# Side-chain replacements in a nanobody against a bacterial short-chain dehydrogenase

The site on this bacterial short-chain dehydrogenase poses a mixed chemical problem. It presents a cluster of arginines, a glycine-rich loop with acidic residues close by, and a patch of tryptophans and aliphatic side chains. A binder must accommodate charge, backbone polar groups and hydrophobic surface together. All structures and binding effects described here are computed, and none has been measured.

Target sequence: MALSADLTGRVAVVTGASSGIGRHFCGLLADSGATVVAAARRTERLAGLRRPDGRIIPETCDVTVTDDCERVVDRAAELGGPHILVNAAGFGDAVPALEHPVEEFRRTLDVDLTATFEMSVLAARAMDGRGGSIVNIASILGLVGSWPVTQAAYCAAKGGVVNLTRQLGAEWAEKDVRVNAIAPGWFPSEQTEEMLAREDSIRWLRRNTPMRRVGRLEELDGALLLLVDDASGFITGQTIAVDGGWTAR

Starting nanobody sequence: QVQLVESGGGPVEAGGSLRLSCAASGRTADIYAMAWFRQAPGKEREFLSVLNLDYDHASIADSVKGRFTMSRDPAKITVYLQMNGLKPEDTAVYYCAATRSGFFFFSRSVEGYDDWGQGTQVTVSS

Here is the predicted structure of the unmutated complex.
């Protein structure tokens, strides 16, 4: 039996909704009964998420633009929420630290860390008097460094997200705003059987993952549903690694 | 599912410039990032640049920094590689690649890309 939650009547905001984990979580939350404001810069990538029940509402948003973030939260408020925020916007860049321009480092932090903070503040203000659940998409690279591929900016940003999650979870506990993170390991956003069968591209990941494989996007479902459900009302400030054992050793 | 067509290659004198184009067709809404690679005779494919379409963020290999620039057409999924100050060492087949996944760990290696163009030849004469 698969884990399920009843989110009927809840309003969720998902950033980074056009690809990867954010896109997947939009579907999961809508399947669970939530109305989802799906925020992304490229809303054309959200077309395949449209549903006959109207539960996924695309919204153009650059998370580094305050006015866009305010508009997304205002949209959720018009719908009676937000009750749930998923901060999934983010990107990385594999650049050696000695060759990494500071301005590109700042740009990564702006999207992956600063925007997570700003969206969280805006959502928490809109949750005043009601409470809610904020789920930040961190990374195993916020828990451990990246080796042999170098990603200093991404690691710094995601490490910041992990500790920001602790801080806001503690700081907003009296307001009943829970703040938690999921730290994914290696999850291709969309995969074909041909990609998964390529030994060269997966061999290193398999060797270094205790479960000897990359994850499937649906294997993140339990962590999200756990964190957004009211039954988890005593869980805040925590990070759940979903990584096939990567960070366990 | 996604088809990529490069254009703009050809002969050019040392010190000259070329602008390569890569037009994407098919399921282009699925594209997360597009990249340029090149392959000189007898060598492996070399990463040149990548543009993340979701965040409008470009990254370029140190070997061509300051000479090559990657950009996109805001109206459609077409990316460009502007190549200035061309040297004979830049002679290669230039390939466009696209990935549908956010699997950016391999963003600078061939394993990170799902779809490839046929390539366009750039020949820089001395």
């Amino acid at each position: 039996m698969a884990l399920s939650a009843d989110l009927t009547g809840r309003v969720a905001v998902v950033t980074g909704a056009s690809s990867g984990i954010g896109r997947h979580f939009c579907g999961l939350l809508a399947d669970s009964g939530a109305t989802v404001v799906a925020a992304a810069r490229r809303t054309e990538r959200l077309a395949g998420l449209r549903r006959p029940d109207g539960r996924i509402i695309p919204e153009t948003c650059d998370v580094t633009v305050t006015d866009d973030c305010e508009r997304v939260v205002d949209r959720a408020a018009e719908l009676g929420g937000p009750h749930i925020l998923v901060n999934a916007a983010g990107f990385g860049d594999a650049v050696p630290a000695l060759e990494h321009p500071v301005e590109e480092f700042r740009r990564t932090l702006d999207v992956d860390l600063t925007a997570t903070f700003e969206m969280s503040v805006l959502a928490a203000r809109a949750m005043d008097g009601r409470g809610g659940s904020i789920v930040n998409i961190a990374s195993i690279l916020g828990l451990v460094g990246s080796w042999p591929v170098t990603q200093a900016a991404y690691c710094a940003a995601k490490g910041g997200v992990v500790n920001l999650t602790r801080q806001l979870g503690a700081e907003w506990a009296e307001k009943d705003v829970r703040v938690n993170a999921i730290a994914p390991g290696w999850f291709p956003s969309e995969q074909t059987e041909e990609m998964l069968a390529r030994e060269d591209s997966i061999r290193w990941l398999r060797r270094n993952t205790p479960m000897r494989r990359v994850g499937r996007l649906e294997e993140l479902d339990g962590a999200l549903l756990l964190l957004v459900d009211d039954a988890s009302g005593f869980i805040t400030g925590q990070t759940i690694a979903v990584d096939g054992g990567w960070t366990a050793r | 599912q996604v088809q990529l067509v490069e254009s703009g290659g050809g002969p050019v004198e040392a010190g000259g410039s070329l602008r390569l184009s890569c037009a994407a067709s098919g399921r282009t809404a699925d594209i997360y990032a597009m990249a340029w690679f090149r392959q000189a005779p007898g060598k492996e494919r070399e990463f040149l640049s990548v543009l993340n379409l979701d965040y409008d963020h470009a990254s370029i290999a140190d070997s061509v920094k300051g000479r090559f620039t990657m950009s996109r057409d805001p109206a459609k999924i077409t990316v460009y590689l502007q190549m200035n100050g061309l040297k004979p060492e830049d002679t290669a087949v230039y390939y466009c690649a696209a990935t549908r996944s956010g699997f950016f760990f391999f963003s600078r290696s061939v394993e990170g890309y799902d779809d490839w163009g046929q390539g366009t030849q750039v020949t820089v004469s001395s």

Numbering is sequential along each chain and follows no antibody convention. Each mutant is built on and compared with the baseline, the best design so far. Replacements are always in the nanobody, and the residues they contact belong to the target.

## Asp56Pro and Phe106Tyr

Asp56, in CDR2, rests against the target's Arg41, while Phe106, in CDR3, lies on Ser201. With proline and tyrosine in their places, the mutant comes out behind in the prediction. It has no reliable pose, so the cost cannot be assigned to either the constrained backbone or the added hydroxyl.

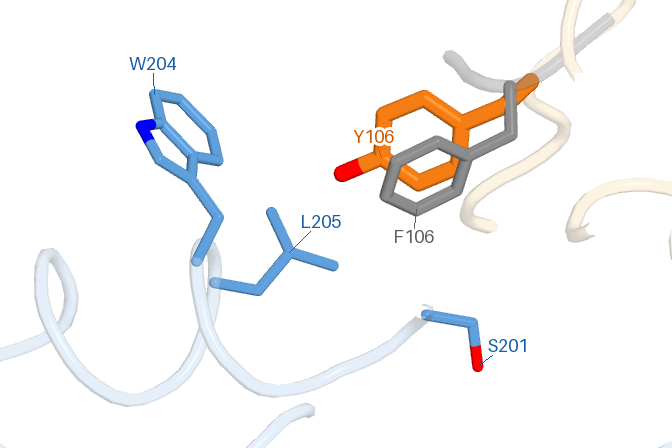
Phe106Tyr, overlaid on the baseline pose near target Ser201, Trp204 and Leu205, with the old side chain gray, the new one orange and target residues blue. Each close-up shows one of several predicted models, with close polar atoms joined by dashes; the description keeps to bonds found in a majority of the models.

## Phe103Ile

Phe103, in CDR3, nestles against Trp186, Pro188, Met195 and Leu205. Predicted affinity is lower with isoleucine, and the binding mode becomes uncertain. A shorter, β-branched side chain may be unable to span this hydrophobic patch.

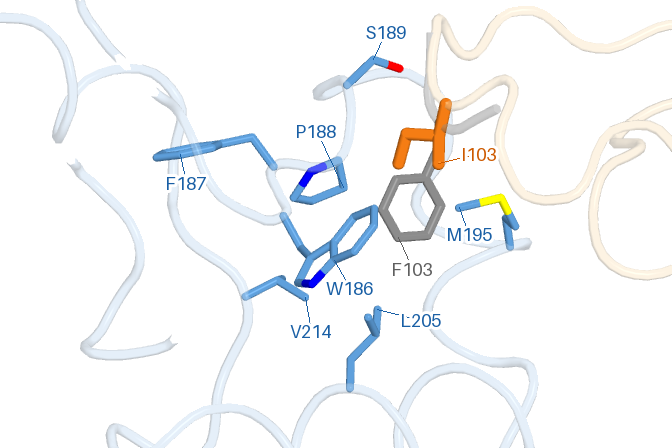
Phe103Ile with target Trp186, Pro188, Met195 and Leu205.

## Phe104Thr

The neighbouring Phe104 contacts only Gly92. Threonine greatly improves predicted binding, and this mutant becomes the baseline. Thr104 keeps the Gly92 contact and adds a hydrogen bond to Gln151, suggesting that a small polar group suits this spot better than a large ring. Elsewhere in the nanobody, Phe105 reaches Leu205, Phe106 reaches Ile202 and Asp54 gains a backbone hydrogen bond with Arg41, although Phe103 loses Met195.

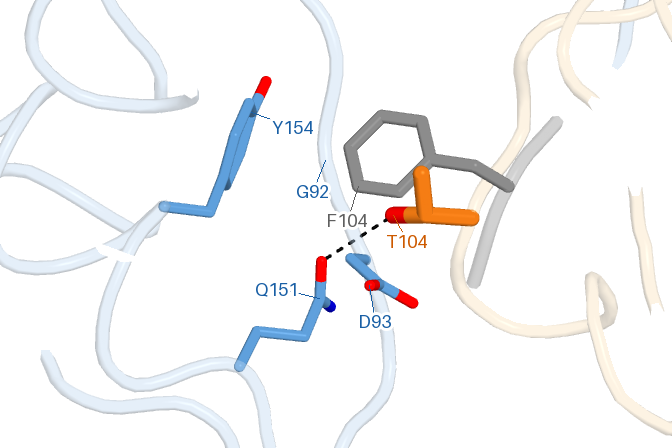
Phe104Thr with target Gly92, Asp93, Gln151 and Tyr154.

## Ile31Arg and Ser101Leu

Ile31, in CDR1, forms backbone hydrogen bonds with Arg42 and Arg45, whereas Ser101, in CDR3, has no consistent partner. The two replacements together are predicted to be very damaging, and no dependable pose emerges. Repulsion between Arg31 and the target's arginines is plausible, but so is crowding by the leucine.

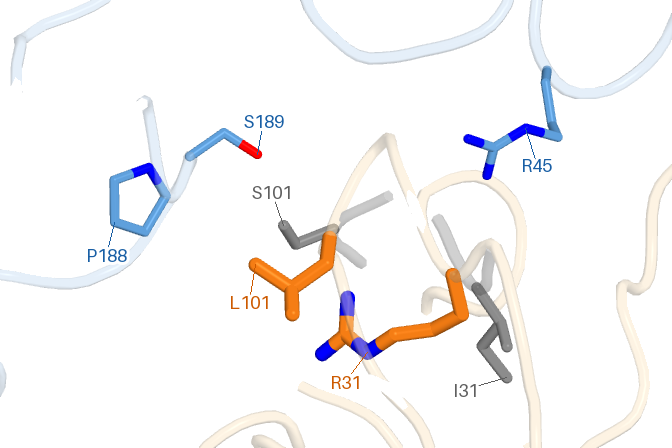
Ile31Arg and Ser101Leu, overlaid on the baseline pose near target Arg45, Pro188 and Ser189.

## Thr104Pro and Ser107Leu

Thr104 touches Gly92 and hydrogen-bonds to Gln151; Ser107, further along CDR3, only grazes Ala94. Predicted binding is reduced in this double mutant. Neither new residue holds a lasting contact. Proline has no hydroxyl to offer Gln151, which could account for the decline, though the leucine may contribute.

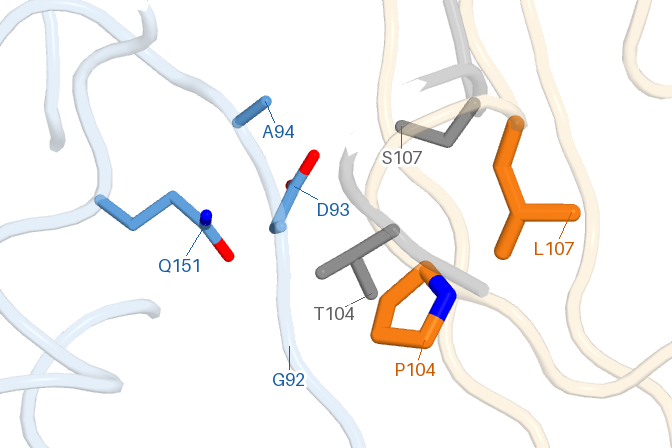
Thr104Pro and Ser107Leu with target Gly92, Asp93, Ala94 and Gln151.

## Asp56Phe and Phe106Asn

In this baseline Asp56 merely brushes Arg41, and Phe106 covers Ser201 and Ile202. The mutant comes out far behind in the prediction. The nanobody shifts, with Phe56 against Arg41 and Asn106 against Ala94. Some hydrogen bonds form, but those from the nanobody's Asp30 to Arg45 and Asp54 to Ser18 disappear. Losing the ring at 106 may release CDR3 from the Ser201 helix, although the two replacements cannot be separated.

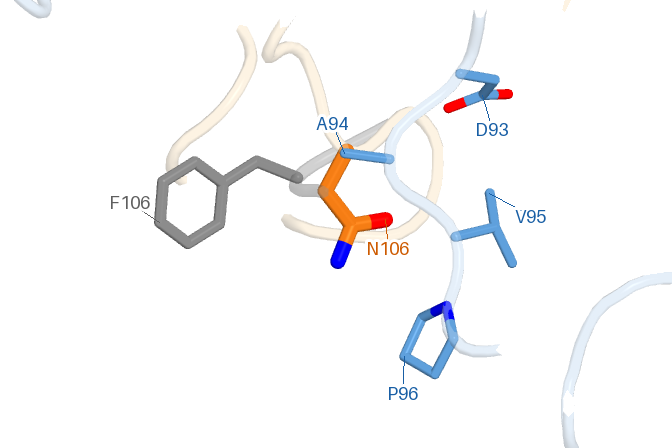
Phe106Asn near target Asp93, Ala94 and Val95, with the earlier binder overlaid on the new pose.

## Tyr32Gly and Phe105Pro

Tyr32, in CDR1, lightly touches Ser19, Arg42, Arg45, Gly90 and Phe91. Phe105 lies against Val149, Trp186, Trp204 and Leu205. Predicted affinity is much lower after both are replaced. Pro105 retains only Val149 and Trp186, and the nanobody's Phe103 leaves its hydrophobic patch for Gly92 and Tyr154. Disrupted CDR3 packing is a likely cause, perhaps compounded by the space that Gly32 leaves.

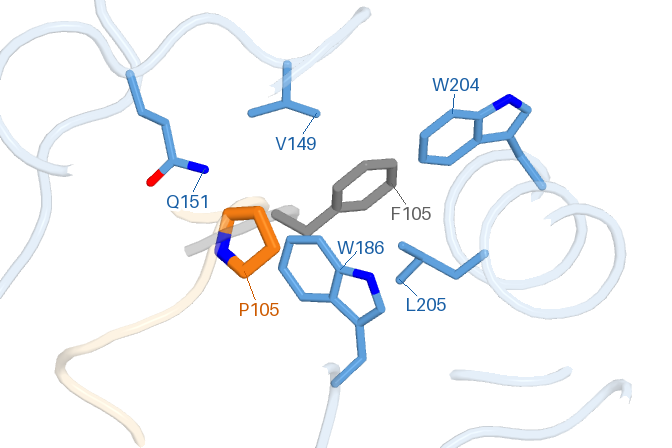
Phe105Pro with target Val149, Trp186, Trp204 and Leu205.

## Asp56Gln and Ser101Gln

Asp56 has only a marginal contact with Arg41, and Ser101 has no regular one. Glutamine at both positions is predicted to be very harmful, leaving the complex without a credible pose. The original contacts do not explain so large an effect; lost negative charge near Arg41 and limited room at 101 are both possibilities.

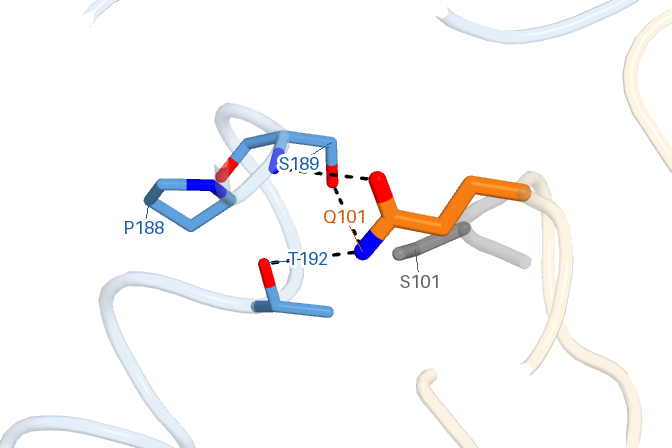
Ser101Gln with target Pro188, Ser189 and Thr192.

## Tyr55Leu

Tyr55, in CDR2, sits against Gly90, Phe91 and Val111, hydrogen-bonds to the Gly90 backbone and uses its own backbone to bond with Arg107. Leucine alone sharply reduces predicted binding, and the mutant cannot be placed with confidence. Hydrophobicity appears insufficient here, probably because the site needs both a flat ring and a hydroxyl.

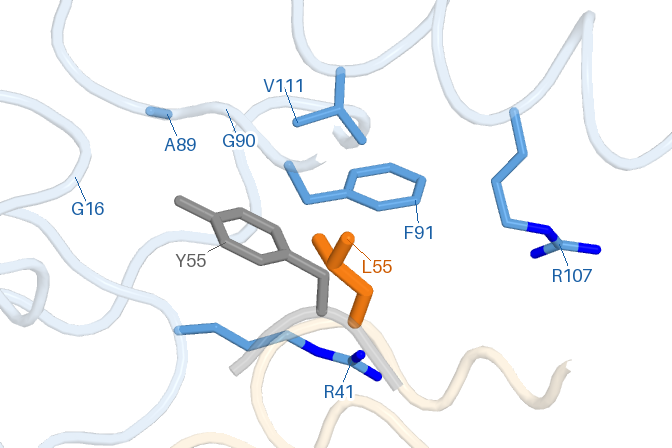
Tyr55Leu with target Gly90, Phe91, Arg107 and Val111.

## Arg108Val

Arg108, in CDR3, forms a salt bridge with Asp93, hydrogen-bonds to the Ala94 backbone and lies along Ala94 and Val95. Valine is predicted to be severely damaging. No reliable pose remains, presumably because a short, neutral side chain supplies neither the reach nor the charge that this loop favors.

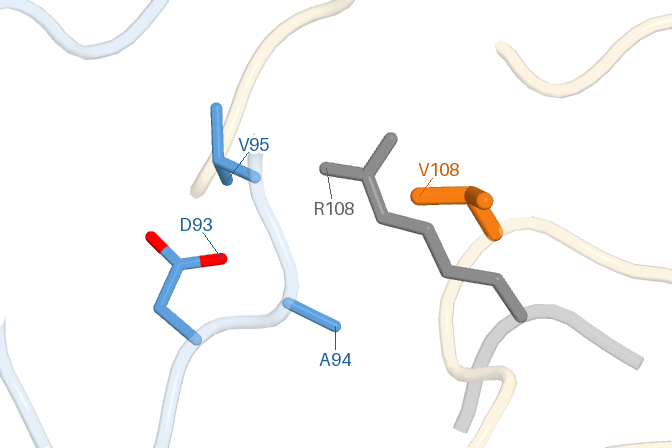
Arg108Val with target Asp93, Ala94 and Val95.

## Phe103Met

Phe103 now contacts Trp186, Pro188 and Leu205. Methionine is predicted to be tolerated, with essentially no change, so the baseline keeps phenylalanine. Met103 holds Trp186 and Pro188 but not Leu205, while hydrogen bonds around Asp93 and Ala94 change partners. Taken with the isoleucine result, this suggests that length and shape matter more here than aromaticity.

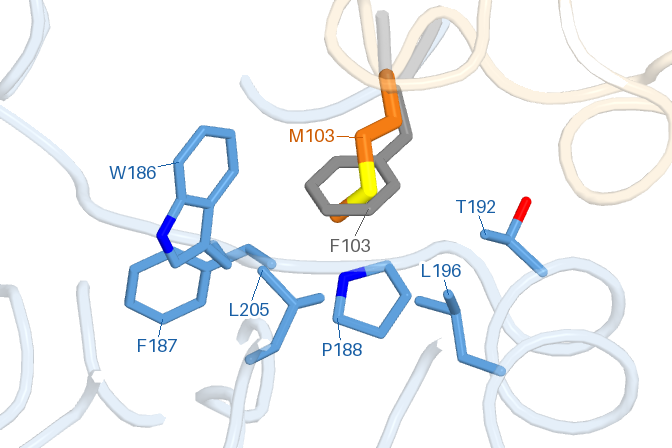
Phe103Met with target Trp186, Pro188 and Leu205.

## Ala29Val and Asp114Gly

Ala29, in CDR1, touches Glu44 and forms a backbone hydrogen bond with Arg45. Asp114, at the end of CDR3, skims Gln191. This mutant comes out ahead in the prediction and becomes the baseline. Val29 keeps both interactions and also packs against Arg45, while Gly114 remains peripheral. The nanobody's Arg100 settles against Gln191 and its Ser59 bonds to Glu104, though several other contacts lapse. Either extra nonpolar contact at 29 or a freer CDR3 could be responsible.

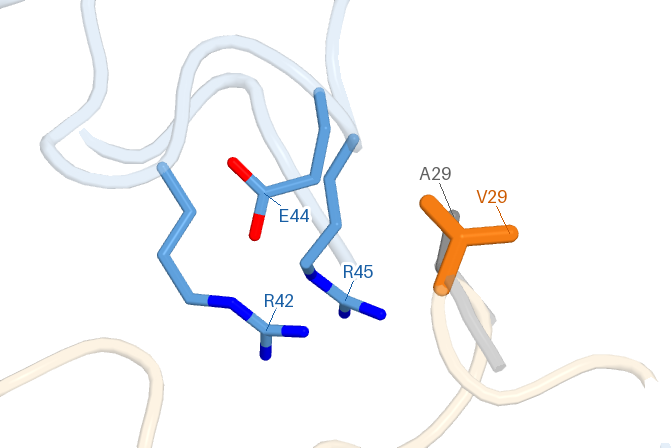
Ala29Val with target Arg42, Glu44 and Arg45.

## Ala58Ile and Gly102Asp

Ala58, in CDR2, scarcely reaches Glu104, and Gly102, in CDR3, has no stable partner. The pair is predicted to be advantageous, and both replacements are carried forward. Asp102 hydrogen-bonds to Ser19, while the adjacent Phe103 gains Phe187 and recovers Pro188, lost in the previous step. Ile58 stays marginal. The new bond may steady CDR3, but neither replacement is tested alone.

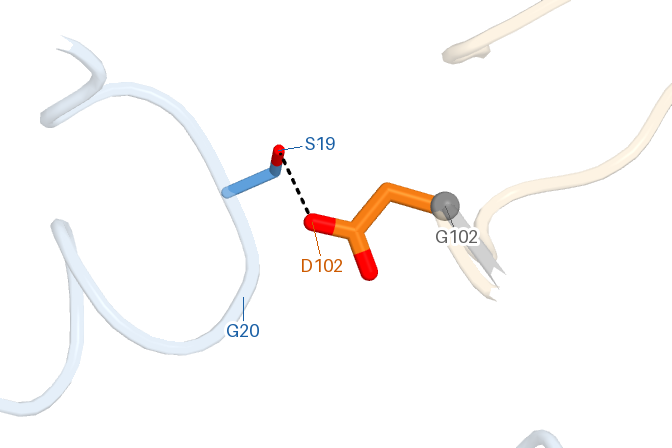
Gly102Asp with target Ser19 and Gly20.

## His57Asn

His57, in CDR2, leans on Phe91, Glu104 and Arg107. With asparagine, predicted binding is about unchanged, and the baseline retains histidine. Asn57 contacts only Phe91, which suggests that packing against the two charged residues contributes little.

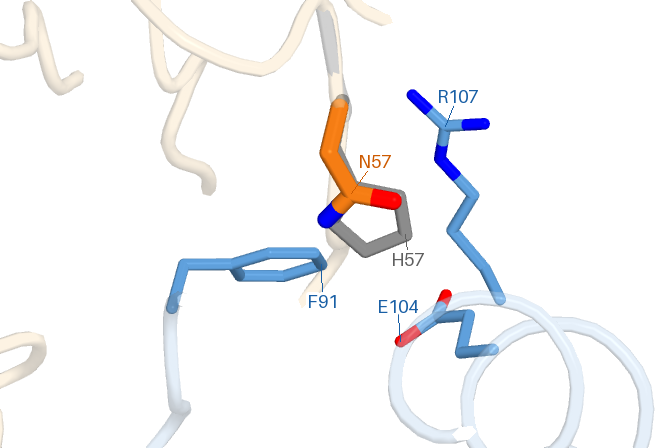
His57Asn with target Phe91, Glu104 and Arg107.

## Asp30Lys and Asp56Pro

Asp30, in CDR1, makes a backbone hydrogen bond with Arg45, and Asp56 again rests on Arg41. Predicted affinity is far lower for the double mutant, whose pose is unresolved. Removing two negative charges and adding a positive one near the arginine cluster probably creates an electrostatic mismatch, and proline may also distort CDR2.

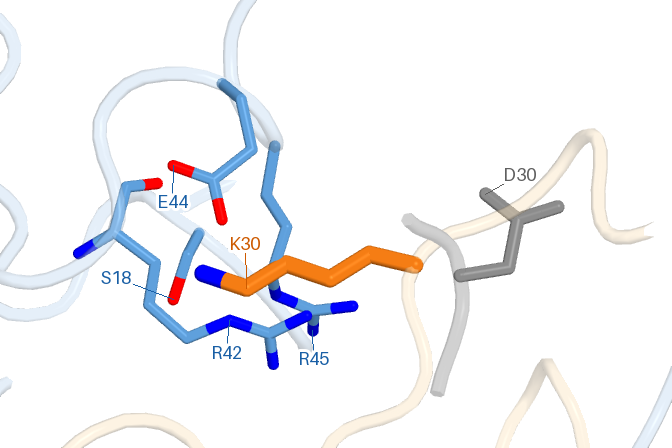
Asp30Lys, overlaid on the baseline pose near target Arg42, Glu44 and Arg45.

## Thr99Ser

Thr99, at the start of CDR3, has only a glancing contact with Met195. Serine is predicted to be harmful. It makes no persistent contact, and although the nanobody's Asp102 and Phe103 gain partners, Asp30 loses its bond to Arg45, and Asp54 loses its bond to Ser18 and its packing on Arg45. The threonine methyl may therefore act indirectly, by supporting the arrangement of the loops.

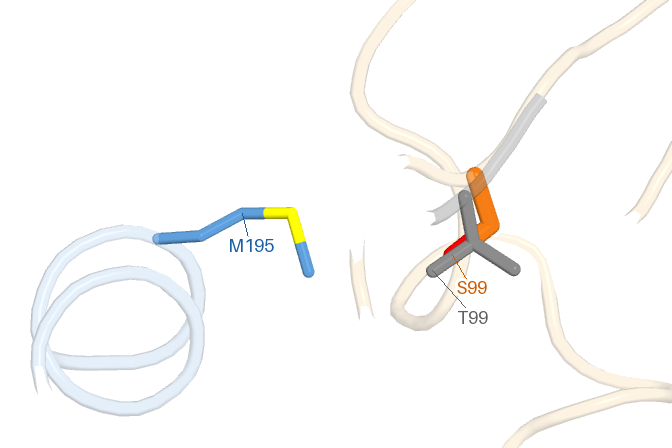
Thr99Ser with target Met195.

## Asn52Arg and Thr99Ala

Asn52, in CDR2, is barely in contact with Phe91, as Thr99 is with Met195. Together the replacements greatly reduce predicted binding. Arg52 packs on Phe91, bonds to the Gly92 backbone and forms a salt bridge with Asp93, while Ala99 grazes Gln191. However, the nanobody's Leu53 and Asp54 lose their backbone bonds to Arg41, and Tyr55 loses Ala89. The bulky arginine may displace CDR2, or shrinking residue 99 may again be costly.

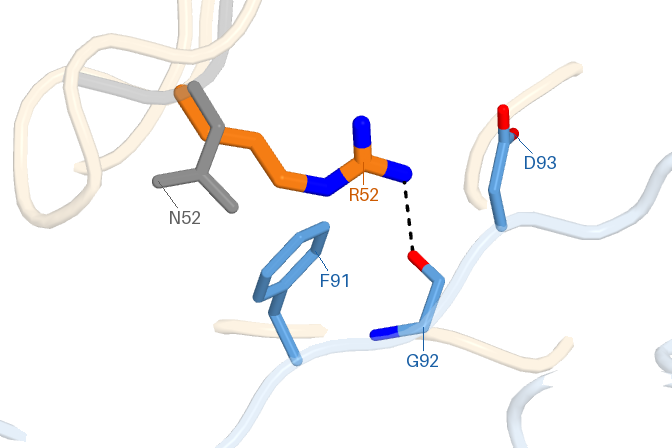
Asn52Arg with target Phe91, Gly92 and Asp93.

## What the predictions favor at this site

The best design carries Ala29Val, Ala58Ile, Gly102Asp, Phe104Thr and Asp114Gly. It comes out far ahead of the starting nanobody in the prediction, with a confidently modelled interface.

Final nanobody sequence: QVQLVESGGGPVEAGGSLRLSCAASGRTVDIYAMAWFRQAPGKEREFLSVLNLDYDHISIADSVKGRFTMSRDPAKITVYLQMNGLKPEDTAVYYCAATRSDFTFFSRSVEGYGDWGQGTQVTVSS

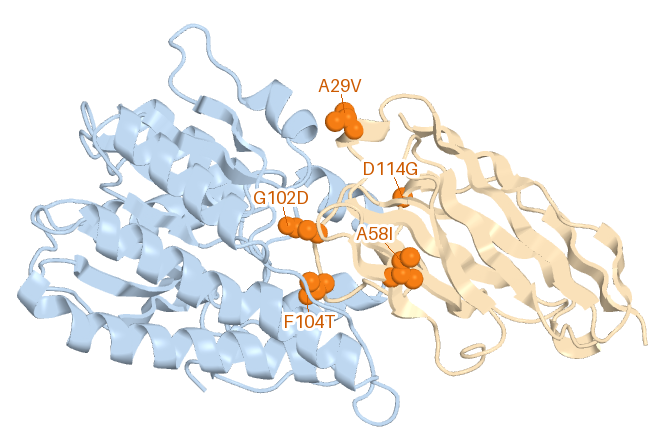
The final complex, with the target pale blue, the nanobody pale orange and side chains that differ from the start shown as orange spheres.

The predictions favor three nanobody residues most clearly: a tyrosine at 55 against the target's Gly90 and Phe91, an arginine at 108 opposite Asp93, and a small hydrogen-bonding threonine at 104 beside Gln151. Position 103 needs a long hydrophobic side chain, phenylalanine or methionine, against Trp186. Threonine is preferred at 99 despite its minimal contact, whereas 57 accepts histidine or asparagine.

Paired replacements give less certain support to phenylalanines at 105 and 106, valine at 29 and aspartate at 102. They also suggest that the target's Arg41, Arg42 and Arg45 are best met by backbone hydrogen bonds and the acidic residues at 30 and 56. Asp54, never replaced, supplies salt bridges to Arg42 and Arg45.

The predictions weigh against positive charge near that cluster, prolines in the contact loops, larger residues at 101 and smaller ones at 99. A new salt bridge is also no assurance of higher predicted affinity when established contacts are lost alongside it.